# Varying a nanobody against a DUF551 domain-containing protein

The target was a DUF551 domain-containing protein from Enterobacterales, or possibly one domain of it: MNDNNYHGMQWVSVDKRLPKPIYPEKYLTLLLCLNSRTFVCGGYEEDKFWLDGNELDNVTHWQYVPLTPERGGIVEK

The starting binder was a nanobody (VHH): EVQLVESGGGLVQPGGSLRLSCAASGRTFNIVFMAWYRQAPGKGRELVAGIFNSGYPIYADSVKGRFTISRDNAKNTLYLQMNSLRPEDTAVYYCAAFRLVPRGSGGNRRTIKSYWGQGTLVTVSS

In silico complex, binder last:
Amino acid sequence: MNDNNYHGMQWVSVDKRLPKPIYPEKYLTLLLCLNSRTFVCGGYEEDKFWLDGNELDNVTHWQYVPLTPERGGIVEK
Amino acid sequence: EVQLVESGGGLVQPGGSLRLSCAASGRTFNIVFMAWYRQAPGKGRELVAGIFNSGYPIYADSVKGRFTISRDNAKNTLYLQMNSLRPEDTAVYYCAAFRLVPRGSGGNRRTIKSYWGQGTLVTVSS
Repeated sequence: MNDNNYHGMQWVSVDKRLPKPIYPEKYLTLLLCLNSRTFVCGGYEEDKFWLDGNELDNVTHWQYVPLTPERGGIVEK
Repeated sequence: EVQLVESGGGLVQPGGSLRLSCAASGRTFNIVFMAWYRQAPGKGRELVAGIFNSGYPIYADSVKGRFTISRDNAKNTLYLQMNSLRPEDTAVYYCAAFRLVPRGSGGNRRTIKSYWGQGTLVTVSS
């Protein structure tokens, strides 16, 4: 289930699939959706979502953080 | 640590504008995401707009086209320009910063730590 409410970024449901870290980095910084309602920047490591040193148990969706420059576009401000 | 100080809240009529500012000080390196959140009475905190250190912004659907987030990395200051304000925008607005920091002394582990300001009240009413 994808949610594309944010300028070409696609949300991925944790029930559909989990993030895949890219070697050699084991900790992945992501945009997380909590309880299908609000978003935070957090992390993913050891098959768990983290913020402030605590495992988050209410993540419903996630997105990769976009890199700049965007492919095919210019990131402004 | 990181200290965040918001300013710019106040009372405004529907259709009006306000500009919020958030000055960050302290250990401000490796802040990868800054954002404005709001909390109306009796409701949970919700993201309004955020901006990555790359400059890429995100917005809640309810504010797209009306609010503009920007970040001045040289001054470590986050801005929110709020136009066409509506009564449902009434809330306490909080600045937040998310910083990638080392996790303990062992290995190469990282974590995100969040920092929050005191909040600034925005009231949109006739």

The site centred on the target's strand residues L31 and T38 to G42, flanked by loops carrying Y27, L51, D52, V65 and P66. The nanobody's CDR3 covered the region around target Y27, C41 and D52, while CDR2 lay against L31, V65 and P66. Binder F33 in CDR1 touched target C41, and framework residues Y37 and L47 met target F39.

All structures and binding effects described here were computed, not measured. Numbering runs sequentially along each chain and follows no antibody scheme. Each candidate was made from, and compared with, the best design up to that point, called the parent sequence.

## 1. R110L

Binder R110, in CDR3, rested against target Y27. With leucine there, the candidate ranked about level with the parent sequence, which was kept. The pose shifted, and leucine touched target V75 as well as Y27, suggesting that the positive charge was dispensable.

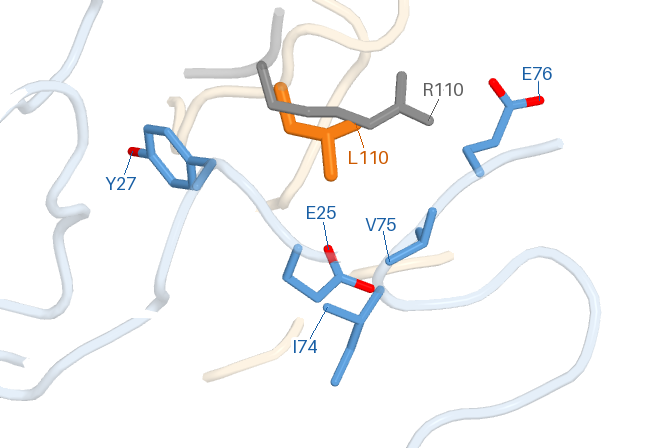
R110L is shown with the old side chain in gray, the new one in orange, and target residues including Y27 and V75 in blue. Only one of the repeated predictions is pictured each time, with dashes for its possible hydrogen bonds; the text goes by what most predictions agree on, which may be fewer bonds.

## 2. G55W and S114Y

G55 in CDR2 only grazed target E76, whereas S114 in CDR3 hydrogen-bonded to target D52 through both backbone and side chain. Predicted affinity was far lower, and the binder could not be placed reliably. Either large ring may have crowded the interface.

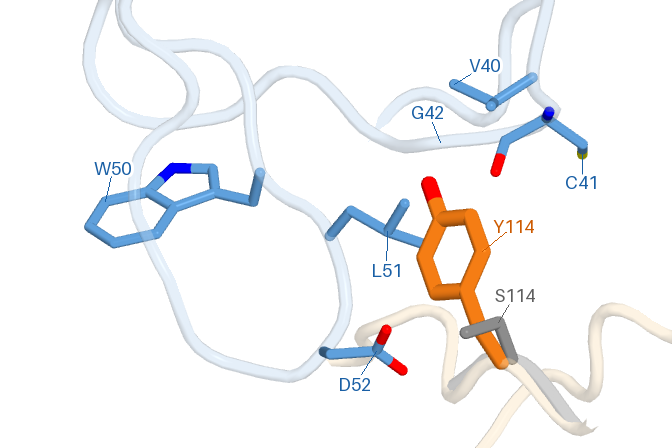
S114Y is overlaid on the parent pose near target L51 and D52.

## 3. F52Y and I112W

F52 in CDR2 packed against target L31, V65 and P66. I112 in CDR3 touched target Y27, C41, G42 and L51, its backbone hydrogen-bonding to Y27 and D52. This pair ranked far lower and gave no dependable pose. Both residues had close neighbours, so an added hydroxyl or a bulky indole could have been hard to accommodate.

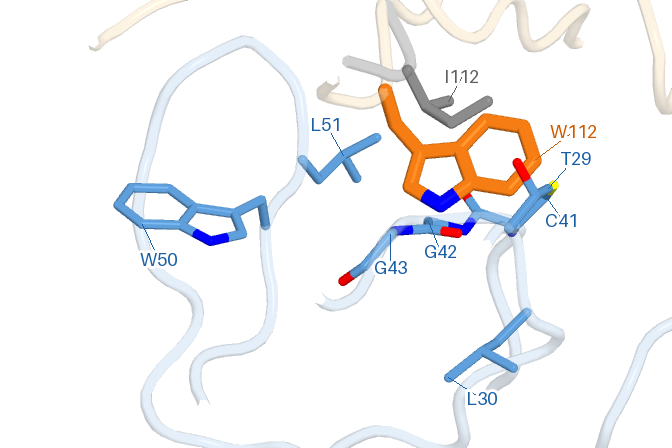
I112W is overlaid on the parent pose near target T29, C41, G42 and L51.

## 4. F98Y

F98 in CDR3 lay on target V40, C41 and L51. Tyrosine gave higher predicted affinity, and this candidate became the parent sequence. The pose moved, but the ring kept the same partners, so the contacts do not explain what the hydroxyl added.

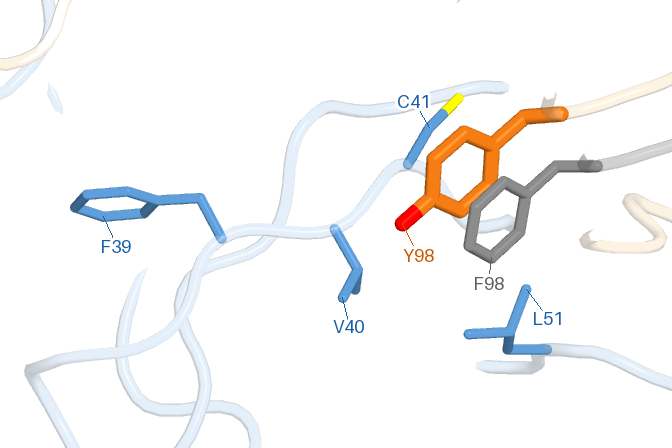
F98Y is shown beside target F39, V40, C41 and L51.

## 5. I58T and Y98L

I58 in CDR2 touched target Y6 and L31, and binder Y98 covered target V40, C41 and L51. The candidate ranked far lower, with no trustworthy binding geometry. Both replacements offered less nonpolar surface, which may have left these patches poorly covered.

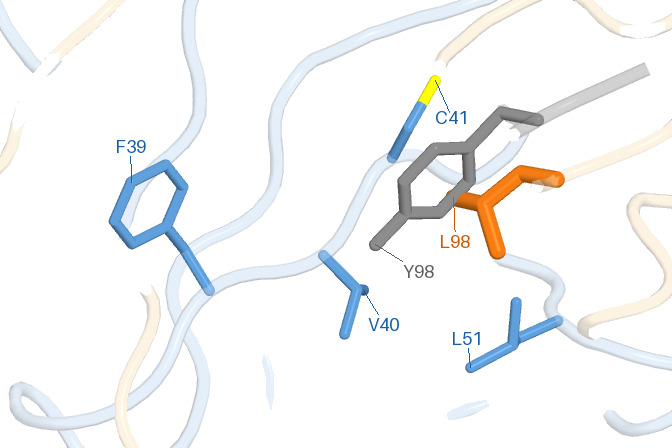
Y98L is shown with target V40, C41 and L51.

## 6. I58R and Y98W

The same binder positions were changed to larger residues, I58 beside target Y6 and L31, and Y98 over target V40, C41 and L51. Predicted affinity was lower, and the pose was uncertain. A charge near target L31 or an oversized ring could each account for this.

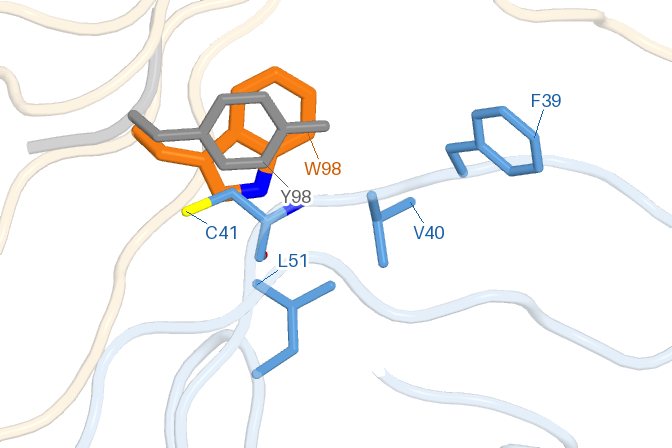
Y98W is shown with target V40, C41 and L51.

## 7. S114G

This mutation removed the side chain of binder S114, a hydrogen-bonding partner of target D52. On its own it ranked far lower, leaving no convincing pose. Losing the hydroxyl probably mattered, and glycine's flexibility may also have loosened the backbone bond to the same aspartate.

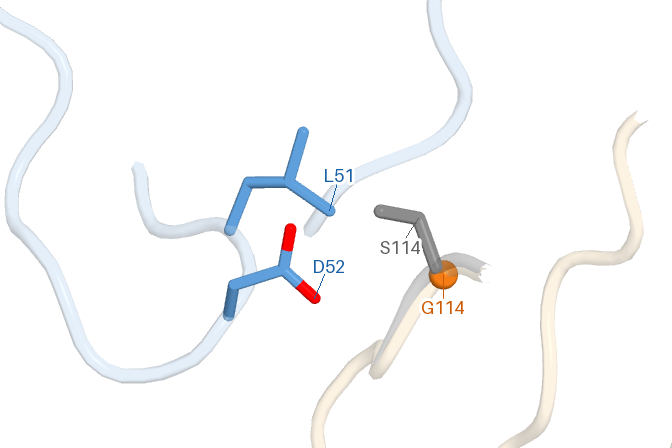
S114G is overlaid on the parent pose beside target L51 and D52.

## 8. N30S and R110P

N30 in CDR1 brushed target G73 and I74. In this parent sequence, binder R110 formed a salt bridge with target E25 besides touching Y27. The ranking was essentially unchanged, and neither mutation was kept. Serine made no lasting contact, while proline still met target Y27, so the salt bridge appeared to contribute little.

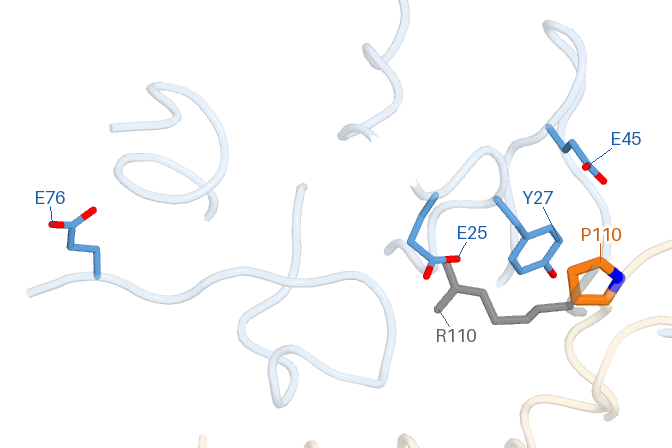
R110P is shown near target E25, Y27 and E45.

## 9. F29W and S54Y

F29 in CDR1 had no persistent target contact, and S54 in CDR2 hydrogen-bonded to the backbone of target P66. Together the mutations ranked lower. In a shifted pose, tryptophan still found no partner, tyrosine kept the bond and reached target T68, and binder I58 picked up target M9. These added contacts leave the decline unexplained.

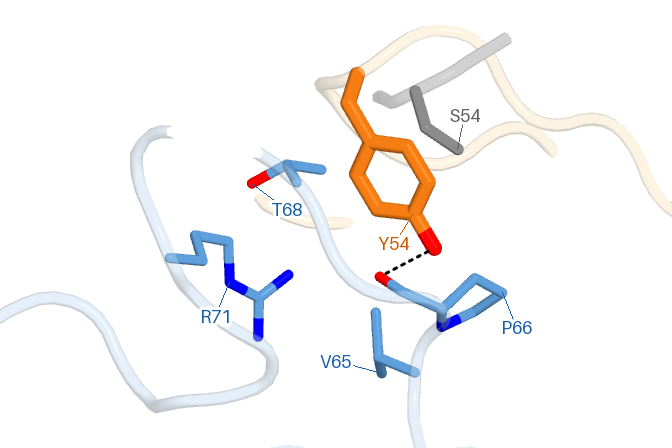
S54Y is shown near target V65, P66 and T68.

## 10. N108Y and T111V

Both CDR3 residues made only glancing contacts, N108 with target E76 and T111 with target Y27 and G53. Predicted affinity came out lower. The pose changed, with valine against target Y27 and tyrosine lacking a steady partner. Loss of the threonine hydroxyl is a possible cause, but the two mutations were not separated.

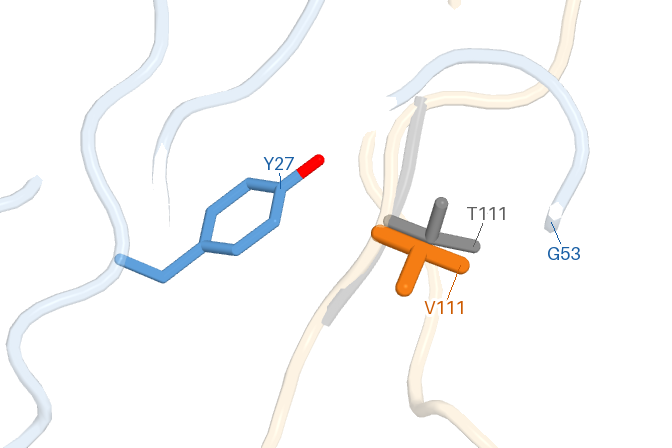
T111V is shown with target Y27 and G53.

## 11. R110N and I112E

Binder R110 paired with target E25 and leaned on Y27. Binder I112 packed against target G42 and L51, with backbone hydrogen bonds to Y27 and D52. The candidate ranked higher and became the parent sequence.

Binder E112 kept those backbone bonds and added hydrogen bonds to target Y27, T29 and the backbone of G43. Binder N110 stayed on target Y27 and bonded through its own backbone to E45. Elsewhere, binder T111 gained bonds to the backbone of target D52 and G53, and binder Y56 reached target M9. The glutamate plausibly satisfied polar groups that isoleucine could only cover, although this pair alone could not assign the credit.

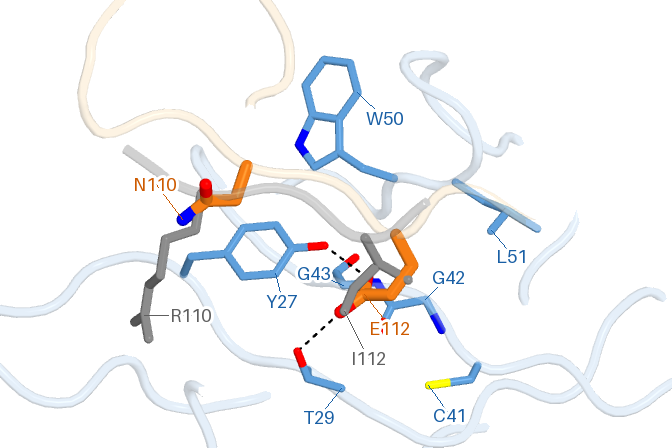
I112E and R110N are shown with target Y27, T29, G42 and G43.

## 12. Y98K

Lysine replaced the binder ring that covered target V40, C41 and L51. Predicted affinity was far lower, and no reliable complex emerged. A flexible, charged side chain was probably a poor substitute for a flat ring on this nonpolar patch, where burial would strip water from the charge.

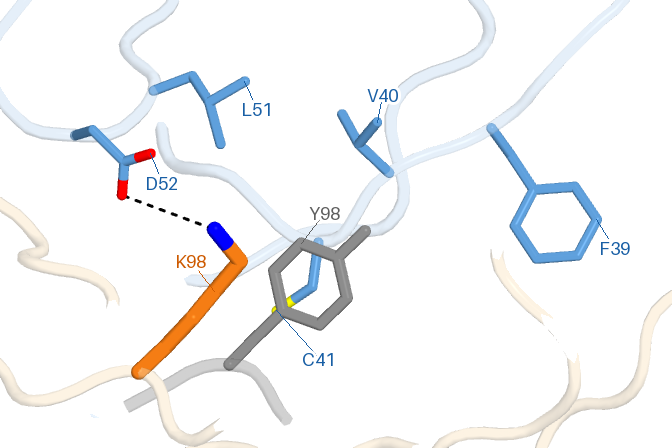
Y98K is shown near target V40, C41, L51 and D52.

## 13. F52Y and Y56F

In CDR2, F52 sat among target L31, V65, P66 and L67, and Y56 touched target M9 and P66. Adding a hydroxyl to one ring and removing it from the other ranked far lower, with the pose unresolved. Both candidates containing F52Y fared badly, hinting that its nonpolar surroundings disfavored a hydroxyl, but it was never tested alone.

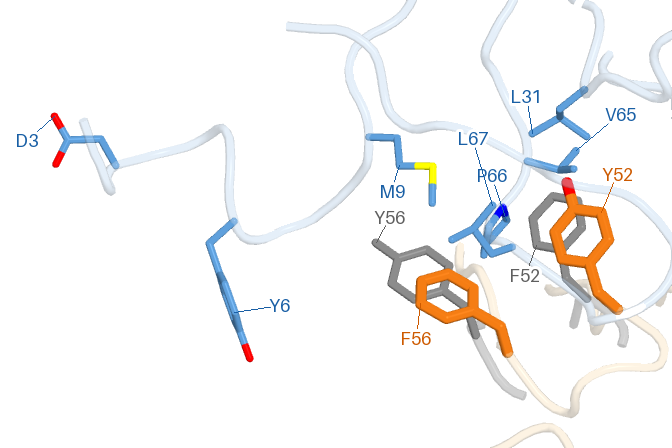
F52Y and Y56F are shown with target M9, L31, V65, P66 and L67.

## 14. T111W

Binder T111 now hydrogen-bonded to the backbone of target D52 and G53. Tryptophan ranked lower. It packed against target Y27 and G53 but lacked those bonds, and Y27 lost both its packing with binder N110 and its bond to the backbone of binder E112. The extra bulk apparently disturbed a polar network that suited threonine.

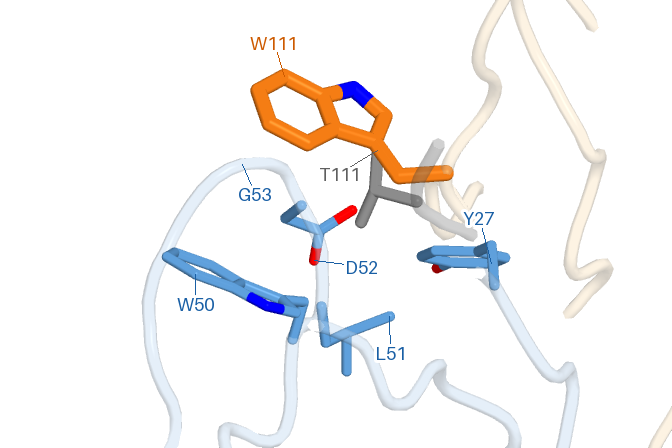
T111W is shown near target Y27, D52 and G53.

## 15. N53L and R103N

N53 in CDR2 hydrogen-bonded to the backbone of target T68. In the model of this parent sequence, R103 in CDR3 formed salt bridges with target E45 and E46 and touched W50 and G53. The result was far lower predicted affinity. Neither new residue held a contact, the pose shifted, and binder F52 and S54 lost target L67. Either set of missing polar interactions could have been responsible.

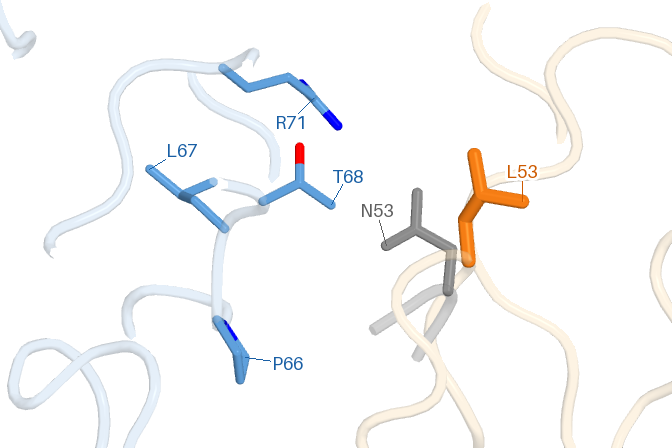
N53L is shown near target P66, L67 and T68.

## 16. P57T and L100Y

P57 in CDR2 made no consistent contact, while L100 in CDR3 touched target Y27. Predicted affinity was higher, and both mutations were carried forward. Tyrosine stayed on target Y27, and threonine had no regular partner. Binder N53 gained packing with target T68, while binder F52 lost target P66. Aromatic packing or a subtle relaxation of CDR2 might explain the gain, but neither was isolated.

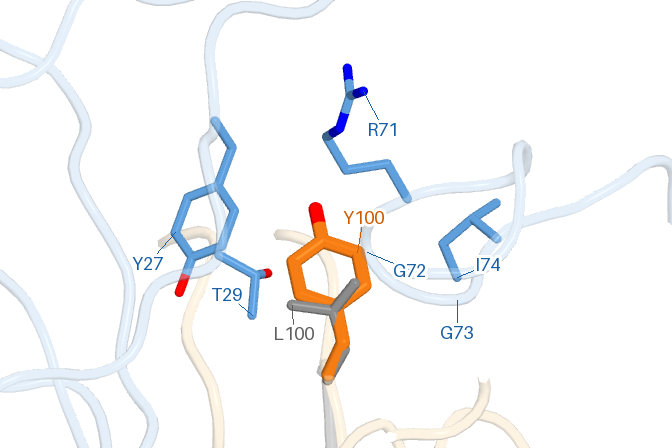
L100Y is shown near target Y27, T29 and G73.

## 17. N110R

Binder N110 touched target Y27 and E45 and hydrogen-bonded to the latter. Restoring arginine left the ranking about where it was, so asparagine stayed. Arginine formed salt bridges with target E25 and E45, but binder R109 lost its bridge to target E46, and binder Y56 lost target M9. This neutral reversal points to I112E as the likely source of the gain in candidate 11.

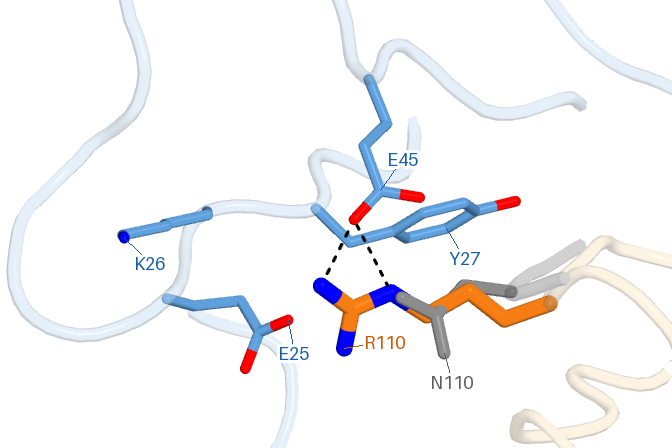
N110R is shown with target E25, Y27 and E45.

## 18. N30T and Y98T

Binder N30 lay just within reach of target G73, and binder Y98 still covered target V40, C41 and L51. The candidate ranked far lower and could not be positioned with confidence. Loss of the ring was the likelier cause, since position 30 had tolerated serine in candidate 8.

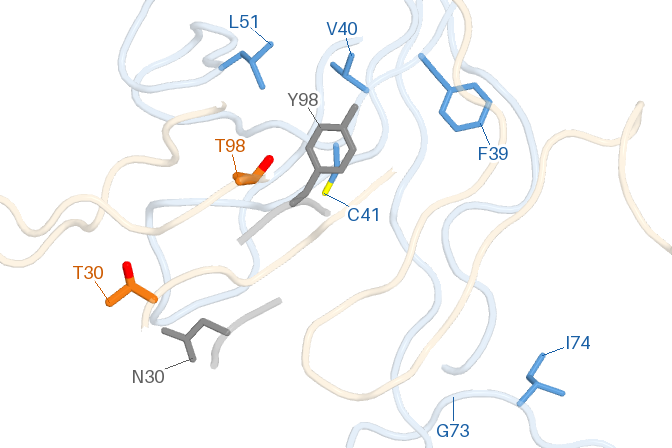
Y98T and N30T are shown with target V40, C41, L51 and G73.

## 19. T57Q

Binder T57 had no sustained contact with the target. Glutamine made no appreciable difference to predicted affinity and was not kept. It found no partner either, consistent with a side chain outside the interface.

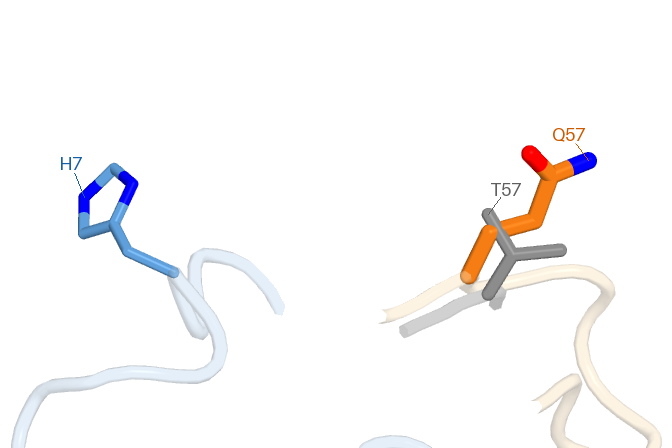
T57Q is shown with target H7.

## The best design and what the target favors

Candidate 16 was the best overall. It carried P57T, F98Y, L100Y, R110N and I112E, ranked far higher than the start, and had a confidently predicted interface.

Its sequence was: EVQLVESGGGLVQPGGSLRLSCAASGRTFNIVFMAWYRQAPGKGRELVAGIFNSGYTIYADSVKGRFTISRDNAKNTLYLQMNSLRPEDTAVYYCAAYRYVPRGSGGNRNTEKSYWGQGTLVTVSS

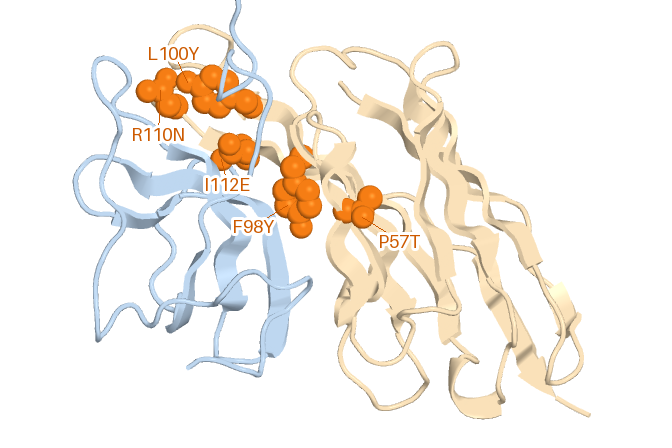
The final complex is shown with the target in pale blue, the binder in pale orange, and side chains that differ from the start as orange spheres.

The predictions favored a CDR3 that combined aromatic packing with closely fitted hydrogen bonds. At binder position 98, tyrosine did best over target V40, C41 and L51, and every candidate without a ring there ranked far lower. Glutamate at binder position 112 suited target Y27, T29 and the G43 backbone. The small hydroxyl residues T111 and S114 held the target's loop around D52, and every candidate replacing either ranked lower. Binder Y100 against target Y27 was also favored, though only tested together with P57T.

In CDR2, the predictions supported keeping nonpolar F52 and I58 against target L31, and polar N53 and S54 along the target backbone from P66 to T68. That evidence is less direct because it came from paired mutations. Binder F33, Y37, L47 and R109 also made contacts but were never varied, whereas position 110 accepted several chemistries and position 57 took threonine or glutamine about equally.

The changes most clearly disfavored were lysine at binder position 98, tryptophan at 111 and glycine at 114. Extra packing or salt bridges did not by themselves raise predicted affinity. The models favored covering the target's nonpolar patches while giving its nearby hydroxyl and backbone groups hydrogen-bonding partners that fit.